Side-chain replacements in a minibinder against aminodeoxychorismate synthase

The starting design is a 63-residue helical minibinder that rests against bacterial aminodeoxychorismate synthase through its second and third helices.

Target sequence: MKILLVDAYDSFVHIIDQYLRTLGADTEVVRAGTRTADQLAATAPDAVVLGPGPGHPLDSGHVALVRRFAGHTPLLGVCLGHQAIALSYGGRIEVADHLMHGRTSTVEHDGQGVFRGLPDRTVATRYHSLVVARPLPDELQETATATDDGYVMGLRHRTLPVEGVQFHPESIMTGSGLRFFENFLAAAVG

Starting design: RTAKEVLKEFIEEYKKKGTNMSFFEYMMRMQAFFVEKGMLLELIENFPEIKEILKKAYDELNQ

Predicted complex (target, then binder):
Amino acid sequence: MKILLVDAYDSFVHIIDQYLRTLGADTEVVRAGTRTADQLAATAPDAVVLGPGPGHPLDSGHVALVRRFAGHTPLLGVCLGHQAIALSYGGRIEVADHLMHGRTSTVEHDGQGVFRGLPDRTVATRYHSLVVARPLPDELQETATATDDGYVMGLRHRTLPVEGVQFHPESIMTGSGLRFFENFLAAAVG
Amino acid sequence: RTAKEVLKEFIEEYKKKGTNMSFFEYMMRMQAFFVEKGMLLELIENFPEIKEILKKAYDELNQ
């Protein structure tokens, strides 16, 4: 299985890469802004992961990639990528009341998609200053919420194989990363 | 080699580099160190013990 992993200049991307490779995927890591959406689509990946990164999701090129791949190729957005998914469907990004600089929250989730088989109350590492605002676009459903501050922690397209999470499943402090990425890969096959 | 041996190597390398990072950042660098050596599964399997050792090392580094 060939996975396109888009690096938005974040050291966490190589940890995501290792999870995917450990689970048997063939990954191609591409730095954001070095190839066009059409060039990336021409490589015919079986699935796409839009990785974390600094700054605003409008500046990374992730929104263009969501628009190019959504409905054609299974898509996962992590942190910045989650925010880009929301924006691509007309959602809003806002500044969180408190900056999350490498802290954990308990997340409640819907037990579906990437959350299949994870504990009902999942510990998740958060490292972000921006969040997706409610209400979500009509195309997207909220799949996870942080129990401490109530912010959106996950979203999924109602009909397309498109998911995003605000937290970092690749962090060792999250603890469920192997199952999380296994669930994504299993959905991409099917 | 064992996860504890790799962890020891990480701890010794960062004694030389100083302490201007949070524990979260130290943890993430430790995880990257294991990942570079292809030892993600060993880290996952041993994480409770590794986390305790790492926290003690971090506290000593910041004293």
């Amino acid at each position: 299985m060939k996975i396109l992993l888009v690096d938005a200049y974040d050291s966490f991307v190589h940890i995501i890469d290792q999870y995917l490779r450990t689970l048997g995927a063939d990954t191609e890591v591409v730095r954001a802004g070095t190839r066009t959406a059409d060039q990336l689509a021409a490589t015919a990946p079986d699935a796409v992961v839009l990785g974390p990164g600094p700054g605003h999701p409008l500046d990374s090129g992730h929104v263009a990639l969501v628009r190019r791949f959504a409905g054609h190729t299974p898509l996962l957005g992590v942190c910045l990528g989650h925010q880009a998914i929301a924006l691509s469907y007309g959602g809003r990004i806002e500044v969180a009341d408190h900056l999350m600089h490498g802290r954990t929250s308990t997340v409640e989730h819907d037990g579906q998609g990437v959350f299949r088989g994870l504990p009902d109350r999942t510990v998740a590492t958060r490292y972000h200053s921006l969040v997706v605002a409610r209400p979500l676009p009509d195309e997207l459903q909220e799949t996870a919420t942080a129990t401490d501050d109530g912010y959106v922690m996950g979203l999924r397209h109602r009909t397309l194989p498109v998911e995003g999470v605000q937290f970092h499943p690749e962090s060792i402090m999250t603890g469920s990363g192997l199952r999380f990425f296994e669930n994504f890969l299993a959905a991409a096959v099917g | 080699r064992t996860a504890k041996e790799v962890l020891k190597e990480f701890i010794e390398e960062y004694k030389k580099k100083g302490t201007n990072m949070s524990f979260f950042e130290y943890m993430m660098r430790m995880q990257a160190f294991f990942v570079e050596k292809g030892m993600l599964l060993e880290l996952i399997e041993n994480f409770p013990e590794i986390k305790e050792i790492l926290k003690k090392a971090y506290d000593e580094l910041n004293q």

Binder helix 2 runs from the target's strand residues G102 and T125, past the loop at E170 and S171, to the helix carrying F12, I15 and Q18. Binder helix 3 covers the target's Y19, T22, I172, M173 and L178. All structures and effects here are computed by a predictive model, not measured. Each round is compared with the working design, the best so far, and every replacement is in the binder.

1. What does Q31→S + A32→I in helix 2 do? Predicted affinity decreases sharply. Q31 lies against the target's I15, S171 and I172 and hydrogen-bonds to the backbone of E170 and I172, while A32 only grazes target H14. The variant cannot be placed reliably. Serine is probably too short to reach that backbone, though the bulkier isoleucine may share the blame.

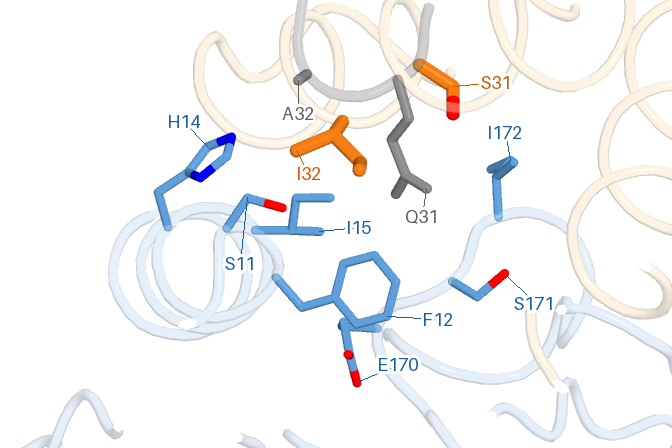
Q31→S + A32→I overlaid on the earlier pose near target H14, I15 and E170 to I172, with old side chains gray, new ones orange and target residues blue. Here and below, any dashes link polar atoms that lie close in one sampled model; the text counts only contacts that most of the models share.

2. How does L41→H in helix 3 fare? Predicted affinity is much lower. Leucine touches the target's T22 and L178, whereas histidine keeps only T22, and binder I44 also loses target Y19. A polar ring seems a poor fit for this largely nonpolar patch.

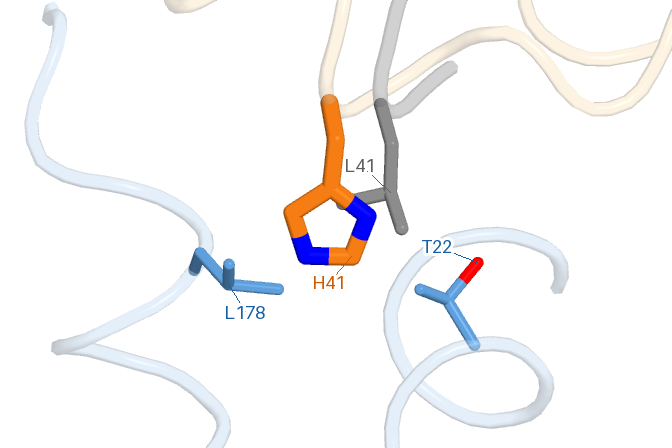
L41→H beside target T22 and L178.

3. What follows from L41→Y + I44→L, both in helix 3? Predicted affinity decreases. Tyrosine makes no lasting contact in place of leucine's with target T22 and L178, and residue 44 shifts from target Y19 to I172. Either change could be responsible, and the working design stays as it is.

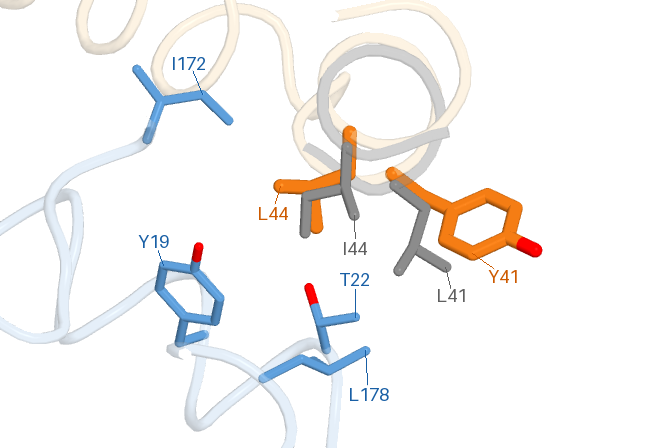
L41→Y + I44→L among target Y19, T22, I172 and L178.

4. What happens with Q31→Y + L41→T, one in each contacting helix? There is a large decrease in predicted affinity, and the model finds no dependable binding arrangement. Tyrosine may be too bulky for glutamine's place beside the target's E170 to I172 backbone, and threonine offers less nonpolar surface than leucine toward target T22 and L178. Their effects cannot be separated.

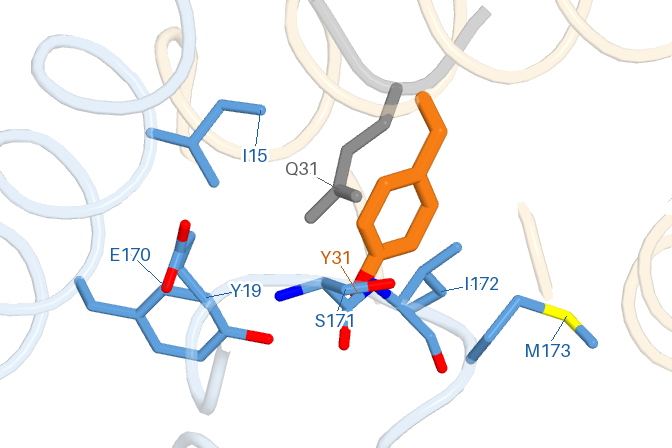
Q31→Y overlaid on the earlier pose, with target I15, Y19 and E170 to M173.

5. What is the effect of Q31→M alone? Predicted affinity is far lower, and the binder's position becomes uncertain. Methionine is close to glutamine in size and could plausibly cover target I15 and I172, but it cannot make the same hydrogen bonds to the target's backbone. This suggests that position 31 needs a polar tip as well as reach.

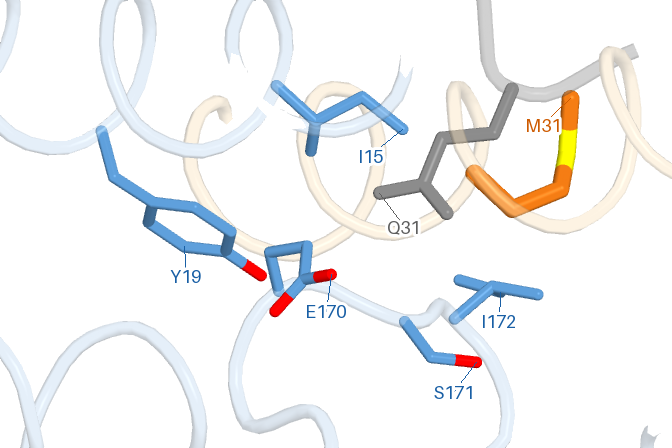
Q31→M beside target I15, Y19 and E170 to I172.

6. How does F24→Y + L40→F, in helices 2 and 3, compare? Predicted affinity is essentially unchanged. Tyrosine keeps the target's G102 and T125 and adds Y127, while phenylalanine sits on target Q18 and Y19 as leucine does. Binder R29 gains target F12, but binder L41, L43 and I44 lose target L178, I172 and Y19, respectively. Gains and losses may cancel, and the pair is not kept.

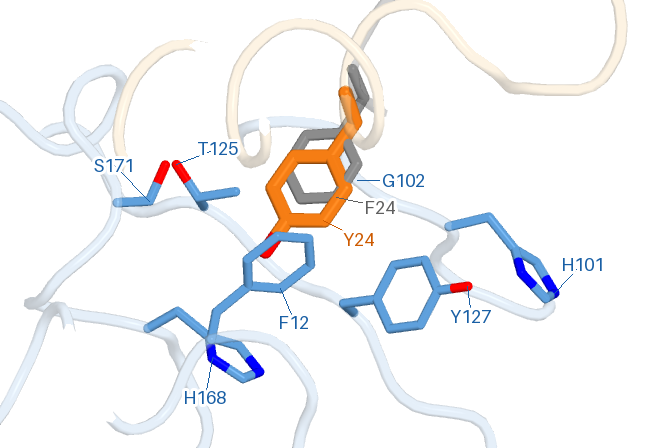
F24→Y near target F12, G102, T125 and Y127.

7. What comes of M28→G in helix 2 + K51→V in helix 3? Predicted affinity decreases steeply. In the working design, M28 fits against the target's F12 and S171, and K51 lies along target M173; the variant has no trustworthy placement. Glycine removes a side chain altogether and valine shortens one. Both also tend to weaken helices, so either could explain the result.

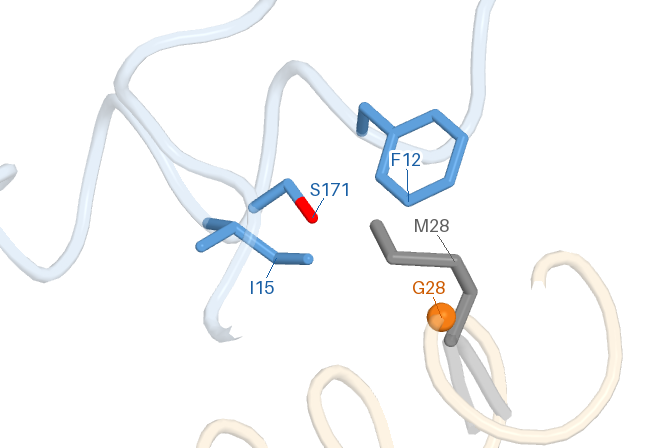
M28→G beside target F12, I15 and S171.

8. What does K51→L do by itself? Predicted affinity is lower. Lysine rests against the target's M173, which leucine only brushes. Although lysine is charged, its long hydrocarbon stem can cover a nonpolar neighbor, and that reach may count for more here than leucine's greater hydrophobicity.

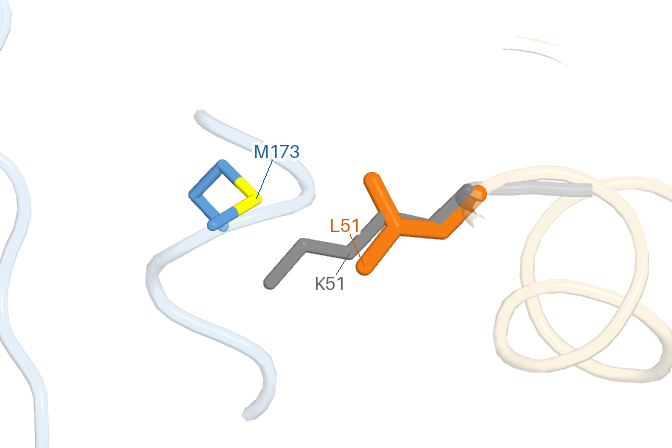
K51→L next to target M173.

9. Where does L40→F + K51→F in helix 3 lead? Predicted affinity is much lower. L40 normally meets the target's Q18 and Y19, and K51 meets target M173, but the model cannot settle on a position for this variant. Since L40→F is tolerated alongside F24→Y in round 6, suspicion falls on the rigid ring at 51, without this round isolating it.

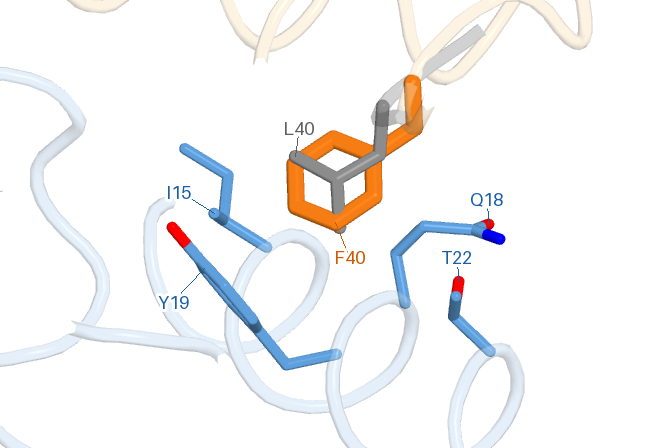
L40→F among target I15, Q18, Y19 and T22.

10. What is the result of V35→A in helix 2 + I44→V in helix 3? Predicted affinity decreases. V35 spans the target's H14, I15 and Q18, of which alanine retains only Q18. Residue 44 again trades target Y19 for I172. Both side chains shrink, so thinner coverage of this target helix is a reasonable explanation.

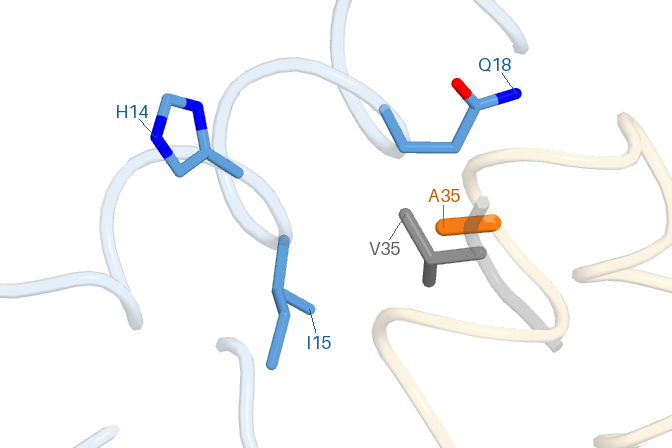
V35→A facing target H14, I15 and Q18.

11. How does M28→A perform alone? Predicted affinity decreases greatly, and no reliable complex emerges. Alanine suits a helix well, so the likely cause is the loss of methionine's long nonpolar side chain against the target's F12 and S171. The same loss could account for the glycine result in round 7.

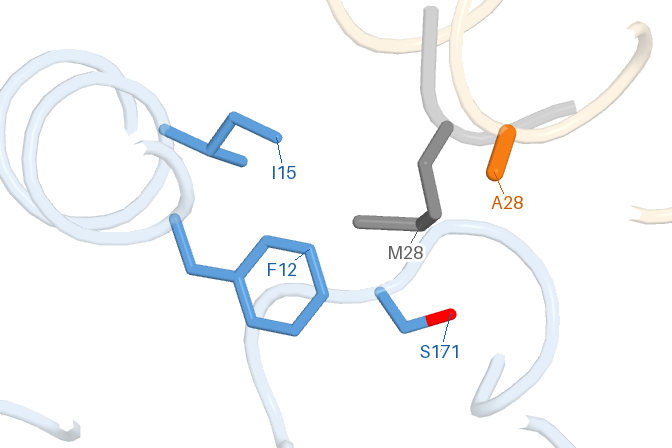
M28→A overlaid on the earlier pose, with target F12, I15 and S171.

12. What about F24→W + L40→D? Predicted affinity is far lower. Tryptophan adds target F12, Y127 and M173 to G102 and T125, but aspartate leaves target Q18 and Y19 and merely skims T22. The binder shifts: its M28, R29 and L41 pick up target I15, F12 and Q18, respectively, while its L41 loses T22 and L178 and its L43 loses I172. The large ring, the new charge or both may displace helix 3, and the added contacts do not compensate.

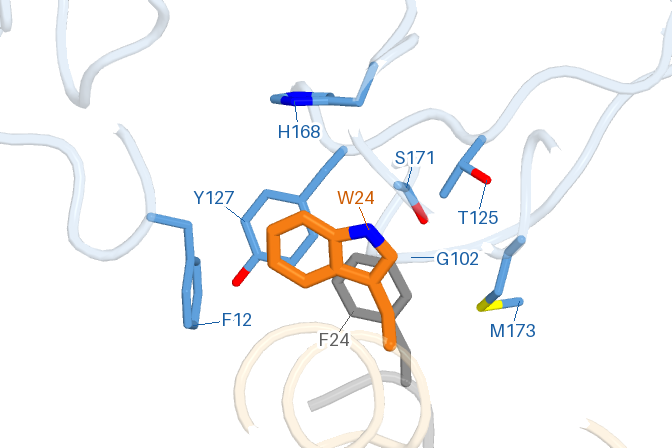
F24→W near target F12, G102, T125, Y127 and M173.

13. What does Q31→E bring? Predicted affinity is higher, and this variant becomes the working design. Glutamate keeps glutamine's fit against the target's I15, S171 and I172 and its hydrogen bond to the I172 backbone, but drops the one to E170. The contacts alone do not explain the gain. Possibly the charged carboxylate accepts a stronger hydrogen bond from the backbone while preserving glutamine's shape.

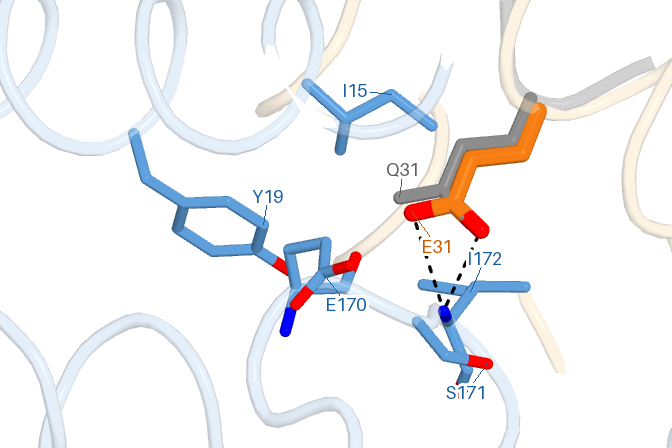
Q31→E beside target I15, Y19 and E170 to I172.

14. With E31 in place, how does F24→I + A32→L in helix 2 fare? Predicted affinity increases, and both replacements join the working design. F24, by now touching the target's G102, T125 and Y127, gives way to an isoleucine that touches only G102. A32 scarcely reaches target I15, whereas leucine nestles against S11, F12 and I15. Binder L41 loses target L178. The new nonpolar packing at 32 is a plausible source of the gain, but neither replacement is tested alone.

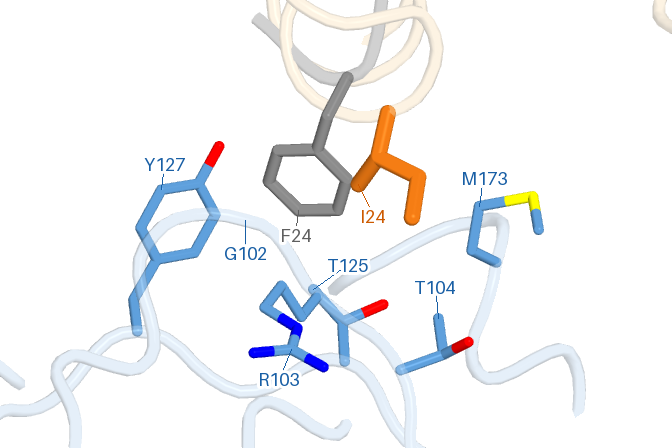
F24→I near target G102, T125 and Y127.

15. What happens with L43→R + K51→R in helix 3? Predicted affinity decreases sharply. L43 lies on the target's I172, but arginine there finds no stable partner, while R51 still meets target M173. Binder I44 loses target Y19 and L178, and a new hydrogen bond from binder S22 to the backbone of target G102 does not make up the difference. Putting a charge at the nonpolar position 43 seems the likelier cause.

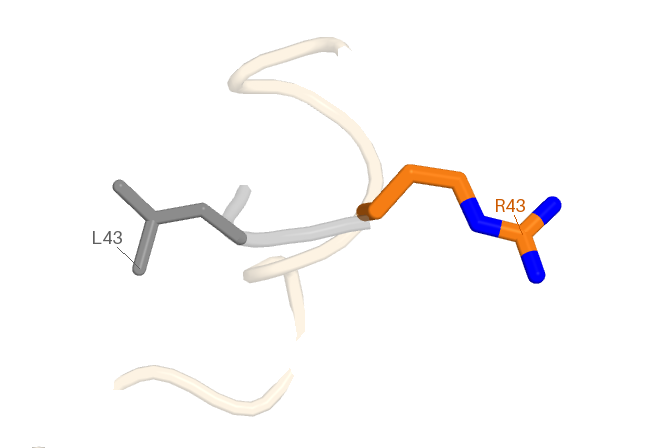
L43→R, with the old binder overlaid on the new pose and no target residue near enough to be drawn.

16. What is the effect of I44→L on its own? Predicted affinity is much lower. I44 sits against the target's Y19 and L178 in the working design, and with leucine the binder's placement becomes doubtful. The two side chains are equal in size but branch differently, so shape probably matters. This agrees with rounds 3 and 10, where leucine and valine both leave target Y19.

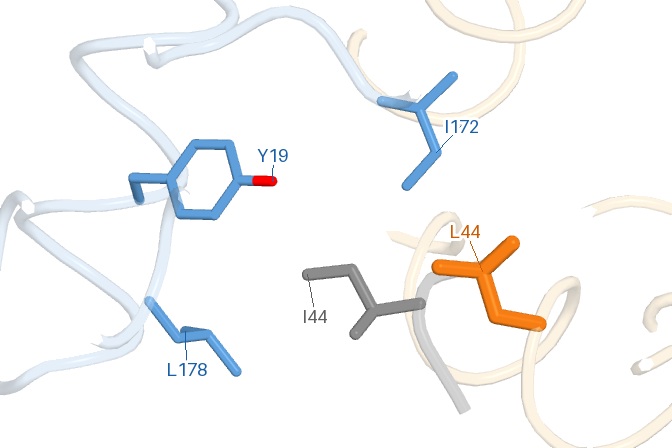
I44→L overlaid on the earlier pose, with target Y19, I172 and L178.

17. How does E25→D in helix 2 + G38→V in the following loop turn out? The decrease in predicted affinity is large, with no convincing arrangement for the complex. E25 hydrogen-bonds to the target's H101, which the shorter aspartate may not reach. G38 has only a glancing contact with target Q18, but valine could strain a turn that glycine makes easily. The pair leaves the cause open.

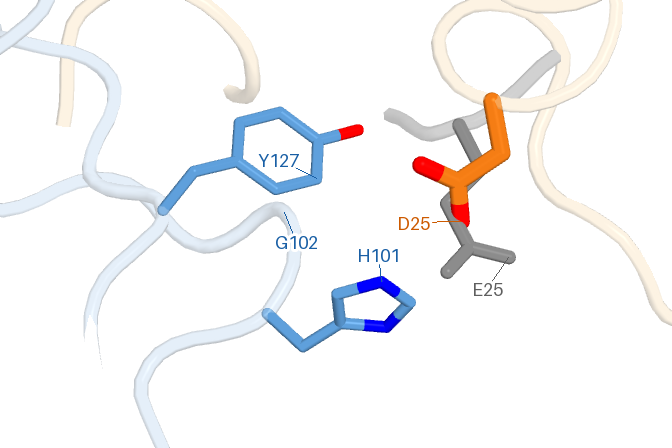
E25→D overlaid on the earlier pose, with target H101, G102 and Y127.

The best design overall comes from round 14 and carries F24→I + Q31→E + A32→L. Its predicted affinity is far higher than the starting design's, and its interface is modelled with confidence.

Final design: RTAKEVLKEFIEEYKKKGTNMSFIEYMMRMELFFVEKGMLLELIENFPEIKEILKKAYDELNQ

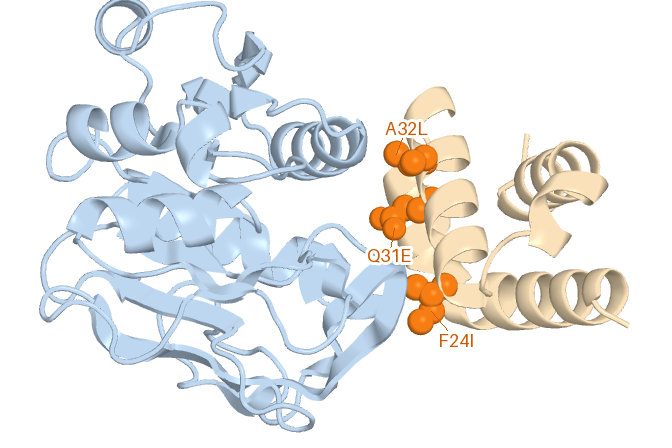
The final complex, with the target pale blue, the binder pale orange and the side chains that differ from the start shown as orange spheres.

For this target, the predictions favor a polar anchor surrounded by well-fitted nonpolar side chains. The anchor is binder position 31, where glutamate does best, hydrogen-bonding to the backbone of target I172. Around it, they favor methionine at 28 against target F12 and S171, and valine at 35 against target I15 and Q18. Leucine at 32, on target S11, F12 and I15, is favored together with isoleucine at 24, which shows that 24 need not be aromatic. The best design also keeps E25 paired with target H101 and glycine in the loop at 38.

In binder helix 3, the predictions favor a nonpolar residue at 40 on target Q18 and Y19, leucine at 41, and isoleucine specifically at 44 on target Y19 and L178. Binder L43 covers target I172, M27 and F47 cover both I172 and M173, and the long K51 reaches M173, although 27 and 47 are never varied. The clearest things to avoid are a nonpolar tip at 31, a tiny residue at 28, histidine at 41 and leucine at 44 or 51. Charges at 40 and 43 also look unfavorable, on the weaker evidence of paired replacements.